# Shaping a minibinder against a sigma-70 region 4 protein

The target is an RNA polymerase sigma-70 region 4 domain-containing protein from Bacillota, and the sequence used here may be just one domain of it.

Target sequence: MKTFSMIREDLKNIRYYYSRQKEMTNSARIVGESTILKTIEAYNAAICQASPKLYELYVCMYVENKTQEAAAEEFGYAREHITRLNKQLLRFLQNHLTA

The starting design is a 73-residue minibinder: SDNLRSKVFRFTTKSGDIYVLVVVQDLDRGDGANFFLYKMINGEYKLVYFEDIPASTPDDELKQKARDVAAKQ

Co-folded model of the target and the binder:
């Protein structure tokens, strides 16, 4: 089972991947590396099982690379509520990432 | 199809660990480049470090940075 620390590191890598998809894909192909793509696939499979609220939070923060403050504004929530939802997302991922 | 440009540098540390640095520039995106450092682990290259850097960074600075980062792994 992954710890929250491991999941946060994966989410950092995922955020960077979506911001630099073309470059990271090109680099991974050059060296024959597939770990980031496998991580993306695992997280996408897990998130497809999440509630709509957690799915939308994941997309907003880790695919679209928005801040918690921007997510709060977009969803009409207080920032503290976004923090709580993000912890729920981490717990959800911890329970649904089987590898 | 792509305006991607890449540089590839392979090196081995004193401990015998094998690394490959890949630096990728997308000419469409601007003057930035991406620094990707891979370590050979159990027969596979694994990404261990990444950073956005200036595309103008000289090769000897790139190589030294890669060795400095590898020393912290």
């Amino acid at each position: 089972m992954k710890t929250f620390s491991m999941i946060r590191e994966d989410l950092k890598n995922i955020r960077y991947y979506y911001s630099r998809q073309k470059e990271m894909t090109n680099s991974a192909r050059i060296v024959g590396e597939s770990t980031i793509l496998k991580t993306i696939e695992a997280y996408n499979a897990a998130i497809c099982q999440a509630s709509p609220k957690l799915y939308e939070l994941y997309v907003c923060m880790y695919v679209e690379n928005k801040t918690q403050e921007a997510a709060a504004e977009e969803f009409g929530y207080a920032r503290e509520h976004i923090t709580r939802l993000n912890k729920q997302l981490l717990r959800f991922l911890q329970n649904h990432l089987t590898a | 199809s792509d305006n991607l440009r890449s540089k590839v540098f392979r090196f081995t540390t004193k401990s015998g660990d094998i690394y490959v640095l890949v630096v990728v520039q997308d000419l469409d995106r601007g003057d930035g480049a991406n620094f990707f450092l891979y370590k050979m682990i159990n027969g596979e290259y694994k990404l261990v470090y990444f950073e956005d850097i200036p595309a103008s960074t000289p090769d000897d600075e790139l190589k030294q940075k890669a060795r400095d980062v590898a020393a912290k792994q």

The site on the target is mostly helical. Tyr16 and the charged Arg20, Lys22 and Glu23 lie toward one end, Met24 and Ser27 in the middle, and the hydrophobic Ile30 and Val31 just before a loop containing Glu33 and Ser34. The binder meets this surface with four strands and a loop.

All structures and binding changes described here come from a computational model, and none was measured in the lab. Each variant is built from the current lead, the best design so far, and compared with it. Substitutions are always in the binder.

## 1. Tyr45Phe + Ile53Val

Tyr45Phe + Ile53Val leaves predicted binding about the same. Both positions are on strand 4. Phenylalanine rests against target Val31 just as tyrosine does, so that contact does not appear to need the hydroxyl. Position 53 has no steady contact with the target in either form. The starting design remains the current lead.

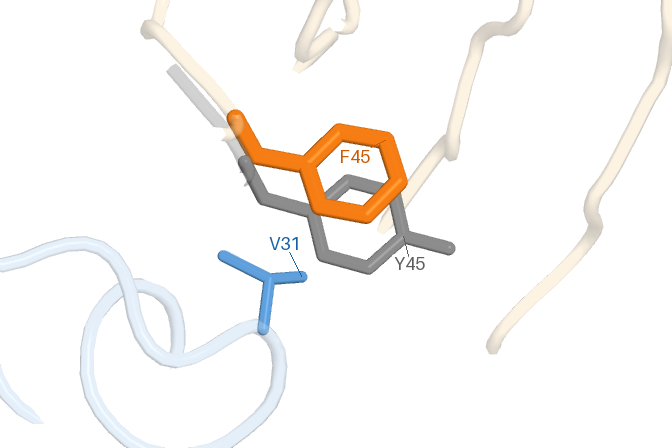
Tyr45Phe beside target Val31, with the old side chain in gray, the new one in orange and the target in blue. Dashes in these pictures mark polar contacts in a single prediction; the description keeps to bonds found in a majority of the models.

## 2. Tyr38Trp

With Tyr38Trp, predicted binding is stronger. On strand 3, the tyrosine hydrogen-bonds to target Ser27 and the backbone of Ala28, and lies against Val31 and Glu33. Tryptophan keeps the Ser27 bond and the Val31 contact, trading the others for packing against target Ala28, Ser34 and Ile36. Binder Val8 also gains a contact with target Ile30.

The larger indole ring probably fills the space between helix and loop more completely while still offering a hydrogen-bond donor. This variant becomes the current lead.

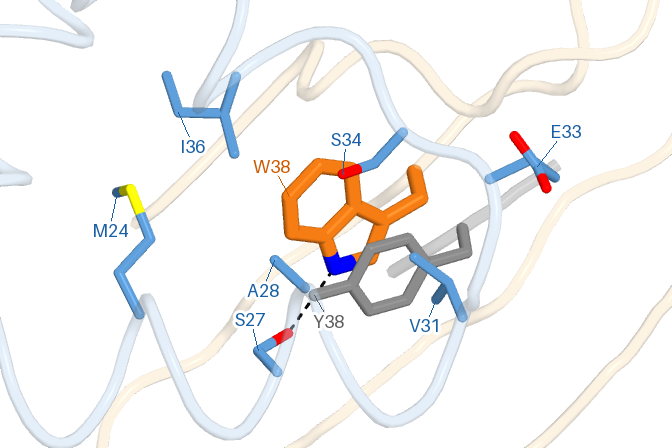
Tyr38Trp among target Ser27, Ala28, Val31, Glu33, Ser34 and Ile36.

## 3. Tyr45Trp

The predicted effect of Tyr45Trp is negative. In the current lead, Tyr45 sits against target Val31 and Ser34, and its backbone hydrogen-bonds to the backbones of target Glu33 and Thr35. Tryptophan retains all of this and adds a bond to the Val31 backbone. Next door, binder Lys46 loses its salt bridge to target Glu9, but the contacts offer no clear explanation. Tyrosine stays.

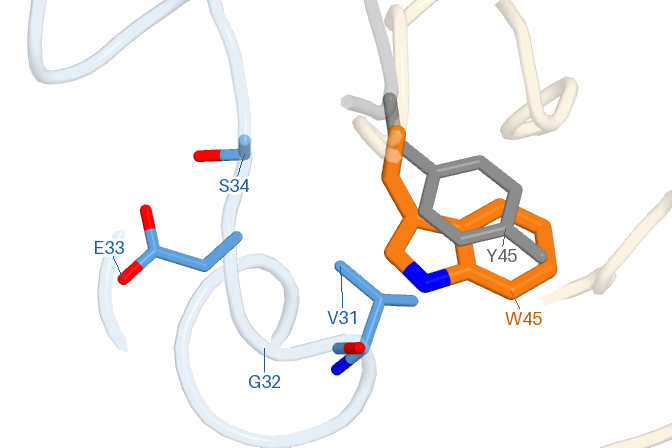
Tyr45Trp next to target Val31, Gly32, Glu33 and Ser34.

## 4. Lys63Gln

Lys63Gln makes no appreciable difference to predicted binding. The position is on the binder's helix, where neither side chain steadily touches the target, so removing the charge probably has little to disturb. The substitution is not carried forward.

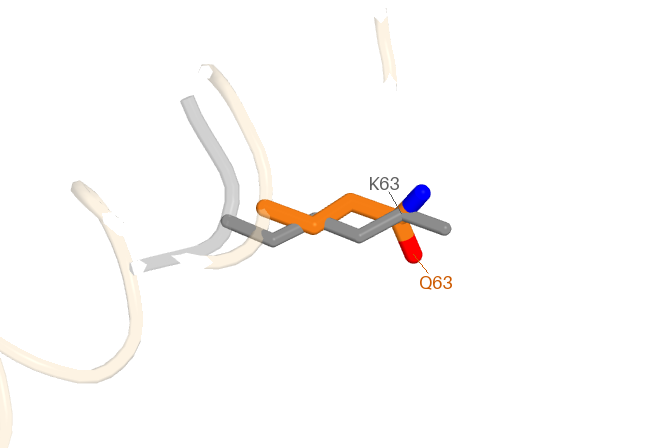
Lys63Gln, with no target residue near enough to be drawn.

## 5. Tyr45Arg

Tyr45Arg makes the design much less likely to bind, by the model. Arginine still reaches target Val31, but it loses the Ser34 contact and the backbone pairing with Glu33. Binder Trp38 also parts from target Ile36. A flexible, charged chain seems a poor replacement for a ring that helps seat the binder against the target loop. The current lead is unchanged.

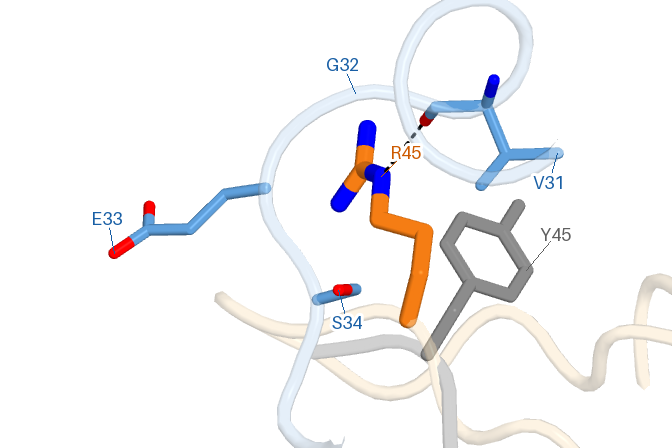
Tyr45Arg alongside target residues Val31 through Ser34.

## 6. Glu44Met

The predicted effect of Glu44Met is neutral. On strand 4, glutamate forms a salt bridge with target Lys38 but also sits near the like-charged Glu33. Methionine removes both the attraction and the repulsion, lying along target Glu33, Ser34, Thr35 and Lys38, and these changes may roughly cancel. The bridge from binder Lys46 to target Glu9 also disappears, without evident cost. Glu44 is retained.

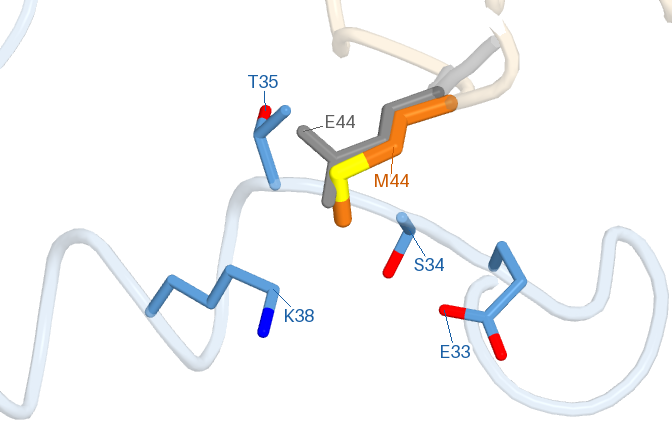
Glu44Met with target Glu33, Ser34, Thr35 and Lys38.

## 7. Asn34Pro + Tyr45Trp

Asn34Pro + Tyr45Trp is about as likely to bind as the current lead, by the model. On strand 3, proline gives up asparagine's hydrogen bond to target Tyr16 but stays against Arg20 and Glu23. Binder Asp31 gains a salt bridge and a backbone hydrogen bond with target Arg20. Meanwhile, Trp45 lacks tyrosine's backbone pairing with target Glu33 and Thr35.

Since Tyr45Trp alone is unfavorable in this same lead, the proline appears to compensate. Neither substitution is adopted from this variant.

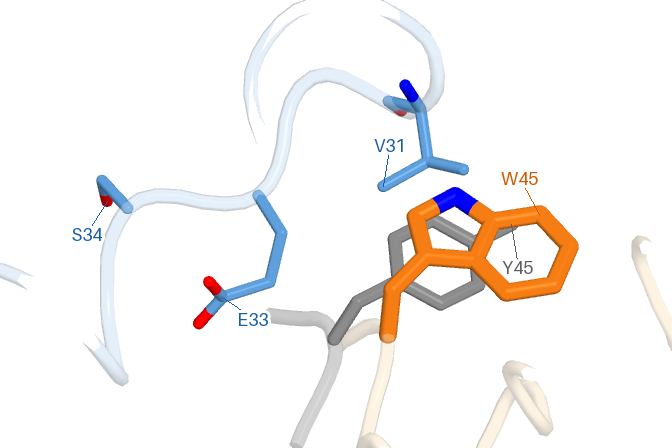
Tyr45Trp near target Val31, Glu33 and Ser34.

## 8. Val22Arg

Predicted binding is much weaker with Val22Arg. The valine, on strand 2, nestles against target Ser27 and Ile30 in the middle of the site. With arginine the model cannot place the binder reliably, so there are no new contacts to interpret. A long, charged side chain plausibly does not fit where the two surfaces meet so closely. The variant is dropped.

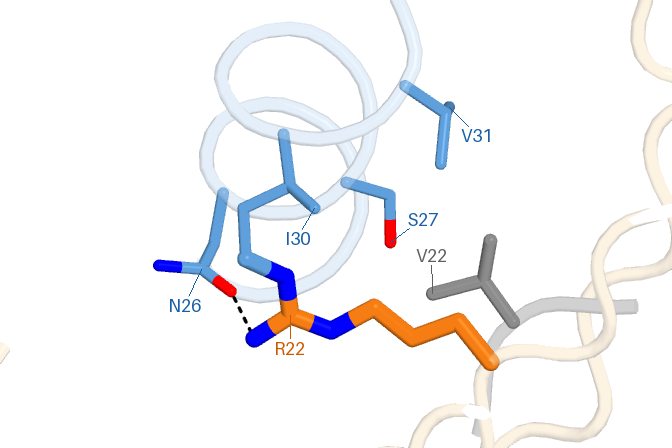
Val22Arg with target Asn26, Ser27, Ile30 and Val31.

## 9. Val24Asn

Val24Asn has a strongly negative predicted effect. This strand 2 valine leans on target Glu23. Asparagine keeps that contact and adds hydrogen bonds to the Glu23 backbone and to target Asn26. Elsewhere, however, binder Asn34 loses its bond to target Tyr16, and binder Tyr45 leaves target Ser34. Satisfying the new polar group may shift the binder at the expense of the wider interface. Valine stays.

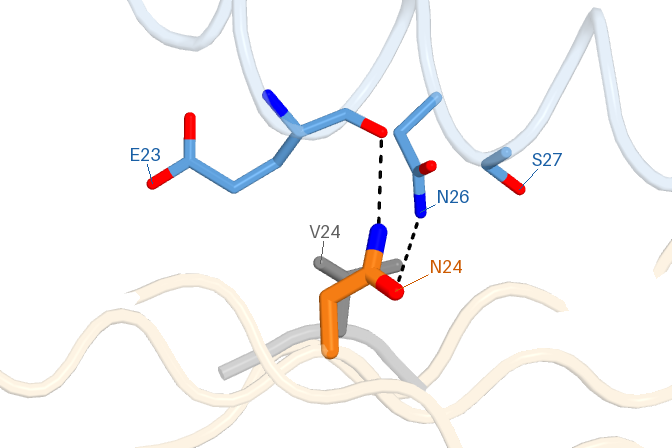
Val24Asn facing target Glu23, Asn26 and Ser27.

## 10. Arg29Asp

With Arg29Asp, predicted binding is essentially unchanged. The loop arginine forms a salt bridge with target Glu23 while touching the like-charged Arg20. Aspartate loses both interactions and has its own like-charge encounter with Glu23. Tolerance of a full charge reversal suggests that this position contributes little overall. The current lead keeps arginine.

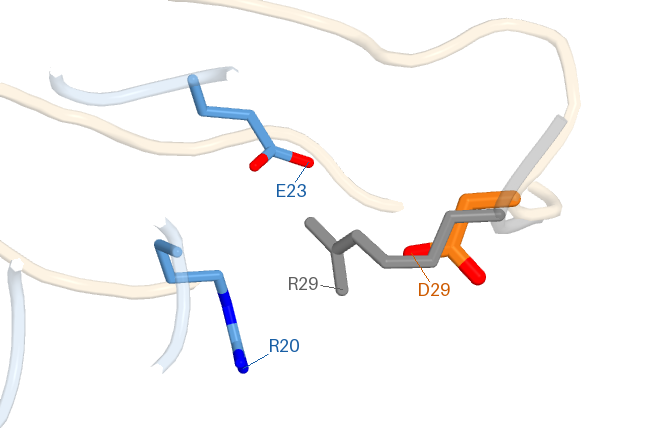
Arg29Asp near target Arg20 and Glu23.

## 11. Arg29Asp + Trp38Phe

By the model, Arg29Asp + Trp38Phe is far less likely to bind. Asp29 again sits near target Glu23. Phenylalanine, smaller than tryptophan and lacking a donor, loses the hydrogen bond to target Ser27 and the contacts with Ala28 and Ile36. Binder Tyr45 also loses part of its hold on the target loop. Because Arg29Asp alone is neutral, Trp38Phe is the likely cause. The pair is discarded.

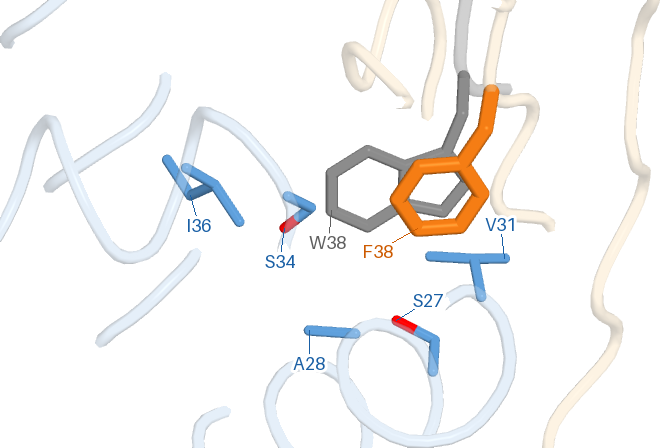
Trp38Phe among target Ser27, Ala28, Val31, Ser34 and Ile36.

## 12. Val22Thr + Asn34Pro

Val22Thr + Asn34Pro has a positive predicted effect. Threonine is close to valine in size and shape, and exchanges packing against target Ser27 and Ile30 for a hydrogen bond to Ser27. Proline touches target Tyr16 instead of hydrogen-bonding to it, and binder Asp31 again engages target Arg20.

Neither substitution is tested alone, so the credit cannot be divided. Both pass into the current lead.

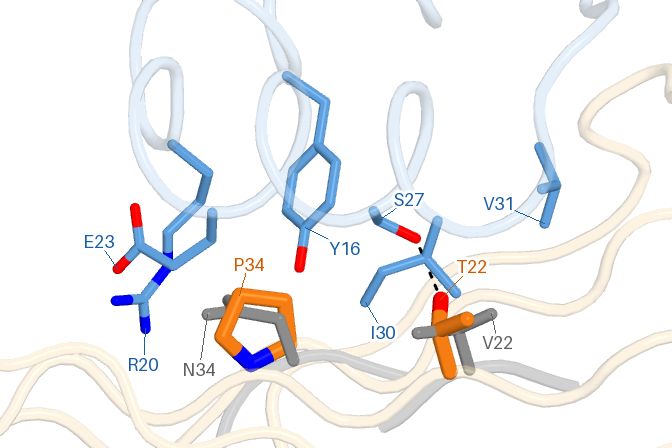
Val22Thr + Asn34Pro with target Tyr16, Arg20, Glu23, Ser27, Ile30 and Val31.

## 13. Tyr45Trp

Made in this lead, Tyr45Trp has a neutral predicted effect. Tryptophan preserves the contacts with target Val31 and Ser34 and the backbone pairing with Glu33 and Thr35, and adds a bond to the Val31 backbone. Its cost seems to depend on the surrounding sequence, as variant 7 also suggests. With no gain, tyrosine remains.

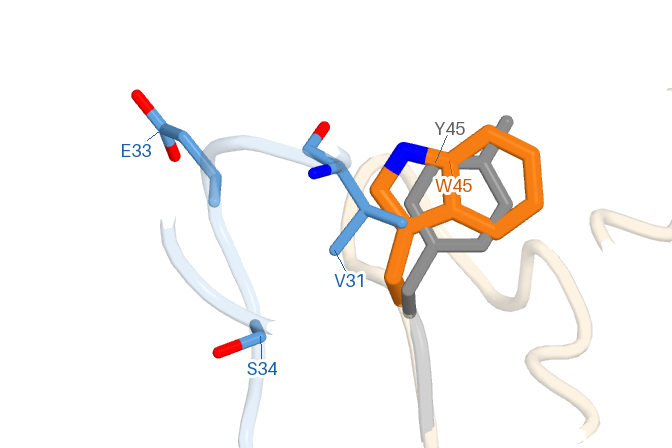
Tyr45Trp against target Val31, Glu33 and Ser34.

## 14. Pro34Asp

Pro34Asp strengthens predicted binding. Aspartate keeps proline's contacts with target Tyr16, Arg20 and Glu23, adding a hydrogen bond to Tyr16 and a salt bridge to Arg20. Binder Thr22 also picks up target Ile30.

These gains apparently outweigh the nearby negative charge of target Glu23 and the lost links from binder Asp31 to target Arg20 and from binder Asp52 to target Tyr16. The variant becomes the current lead.

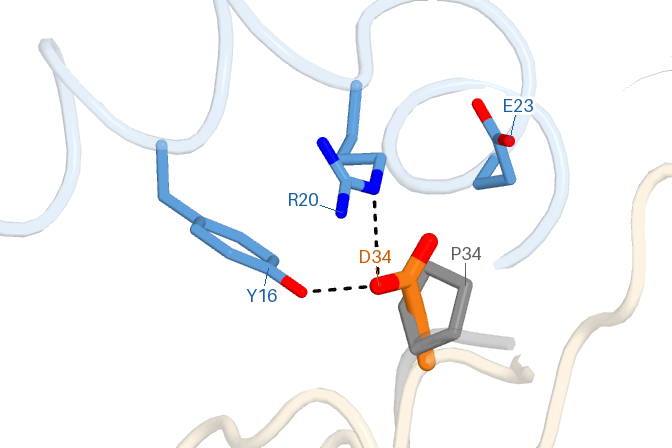
Pro34Asp beside target Tyr16, Arg20 and Glu23.

## 15. Val8Leu + Asp52Glu

Val8Leu + Asp52Glu weakens predicted binding. Each side chain grows by one carbon and keeps its partner: position 8, on strand 1, still touches target Ile30, and position 52, on strand 4, still forms a salt bridge with target Arg20. The contacts do not explain the decline or show which substitution causes it. Neither is kept.

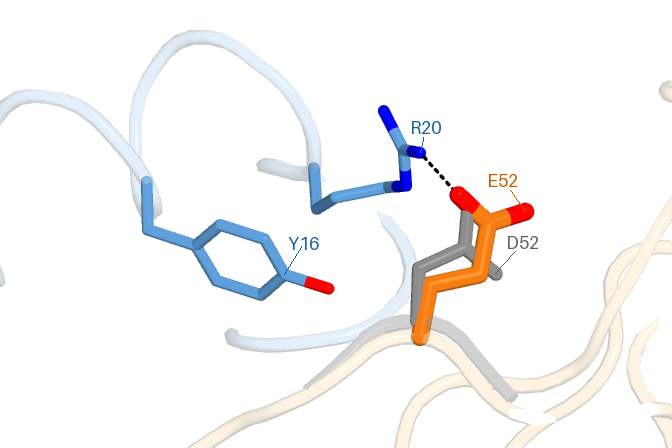
Asp52Glu near target Tyr16 and Arg20.

## 16. Asp52Glu

On its own, Asp52Glu has a negative predicted effect, so it could account for the previous result without Val8Leu. The salt bridge to target Arg20 persists. The longer side chain may form it with poorer geometry or a greater loss of freedom, though the contacts cannot confirm this. Aspartate stays.

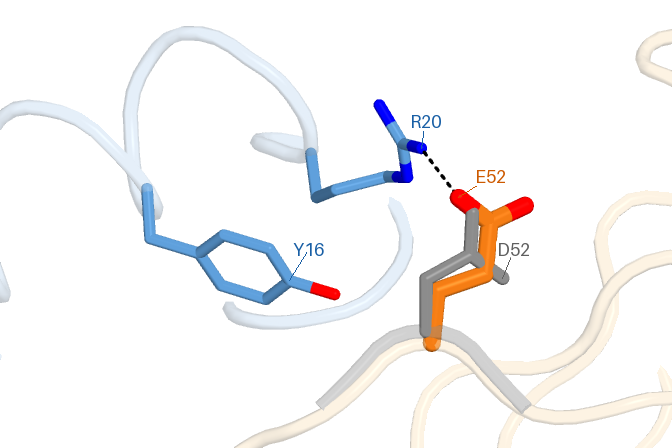
Asp52Glu shown with target Tyr16 and Arg20.

## 17. Val8Arg + Phe36Asn

Val8Arg + Phe36Asn is more likely to bind, by the model. Where valine touches target Ile30, arginine hydrogen-bonds to the backbones of Ile30 and Val31. These residues end a helix, where exposed carbonyl oxygens generally suit a positively charged donor.

On strand 3, Phe36 lies across target Tyr16, Glu23, Met24 and Ser27, whereas the smaller asparagine hydrogen-bonds to Tyr16 and Ser27. Binder Trp38 now reaches target Met24, and binder Leu47 reaches target Tyr16, perhaps replacing the lost ring's packing. Binder Asp34 lets go of target Tyr16. Either substitution or both may supply the gain, and the pair enters the current lead.

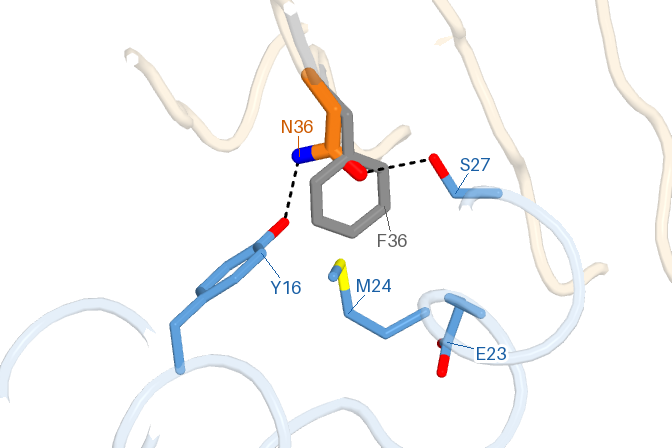
Phe36Asn among target Tyr16, Glu23, Met24 and Ser27.

## 18. Tyr45Thr

With Tyr45Thr, predicted binding is far weaker. The model finds no dependable arrangement for the complex, so the explanation rests on what is removed. Threonine is probably too short to replace the ring against target Val31 and Ser34, and that packing may support the backbone pairing with Glu33 and Thr35. The current lead stands.

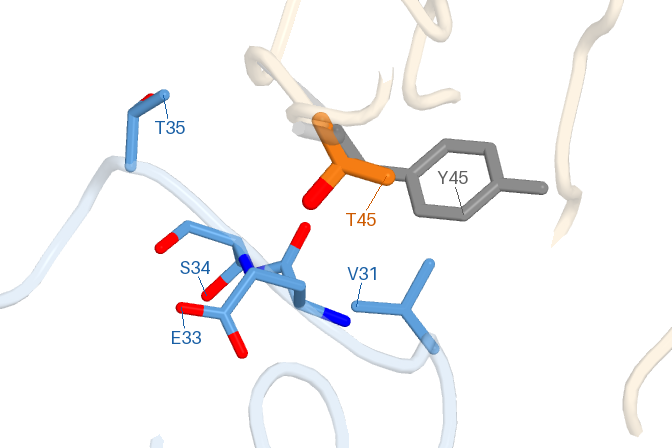
Tyr45Thr laid onto the earlier design's pose, with target Val31, Glu33, Ser34 and Thr35.

## 19. Lys46Glu

Lys46Glu leaves predicted binding about where it is. This strand 4 position loses its salt bridge to target Glu9, and glutamate only grazes target Thr35. As in variant 6, the bridge appears dispensable, so its loss is an unlikely explanation for variants 3 and 9. The substitution is not kept.

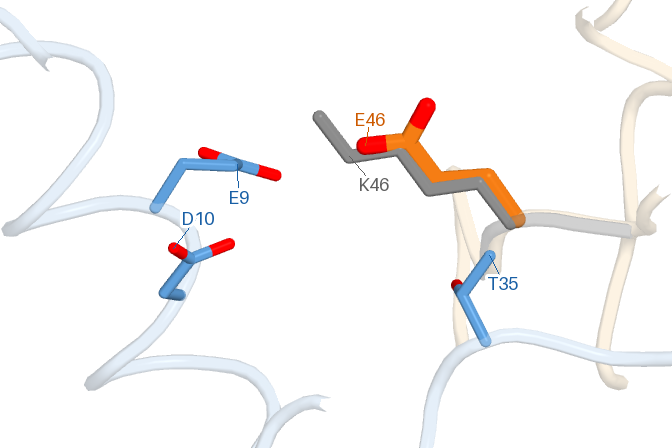
Lys46Glu with target Glu9, Asp10 and Thr35.

## The final design and what this target wants

The best design is variant 17, which carries Val8Arg + Val22Thr + Asn34Asp + Phe36Asn + Tyr38Trp relative to the start. Its predicted binding is much stronger than the starting design's, and its interface is modelled with confidence.

Final sequence: SDNLRSKRFRFTTKSGDIYVLTVVQDLDRGDGADFNLWKMINGEYKLVYFEDIPASTPDDELKQKARDVAAKQ

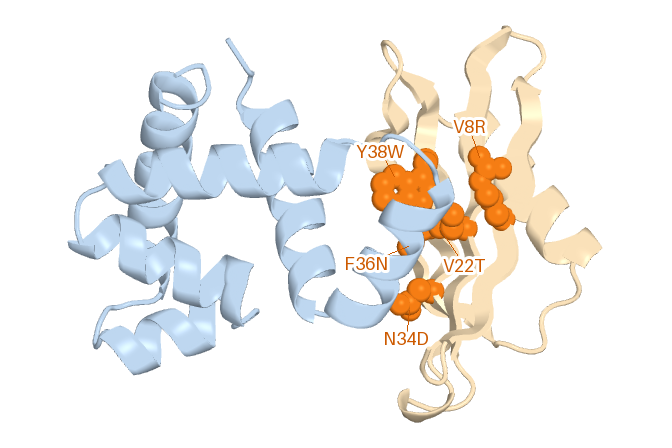
The whole final complex, with the target in pale blue, the binder in pale orange and the side chains that differ from the start as orange spheres.

The predictions favor aromatic anchors at binder positions 38 and 45, around target Val31 and the following loop. Position 38 does best with tryptophan, which combines broad packing with a hydrogen bond to target Ser27. Position 45 suits tyrosine. Phenylalanine appears tolerated there in the starting design, and tryptophan is neutral at best.

Along the target helix, the model prefers compact side chains: valine at binder position 24, threonine at 22 to bond with target Ser27, and aspartate at 34 to pair with target Arg20. It also favors Asn36, bonding to target Tyr16 and Ser27, together with Arg8 at the end of that helix. The support for Thr22, Asn36 and Arg8 comes only from paired substitutions.

The predictions argue against arginine at binder position 22, asparagine at 24, phenylalanine at 38, and arginine or threonine at 45. Glutamate at 52 is also unfavorable where tested, although that position is not among the final contacts. Charge changes at positions 29, 44, 46 and 63 matter little. Overall, the model favors well-fitted rings and polar groups that reach their partners while leaving those rings seated.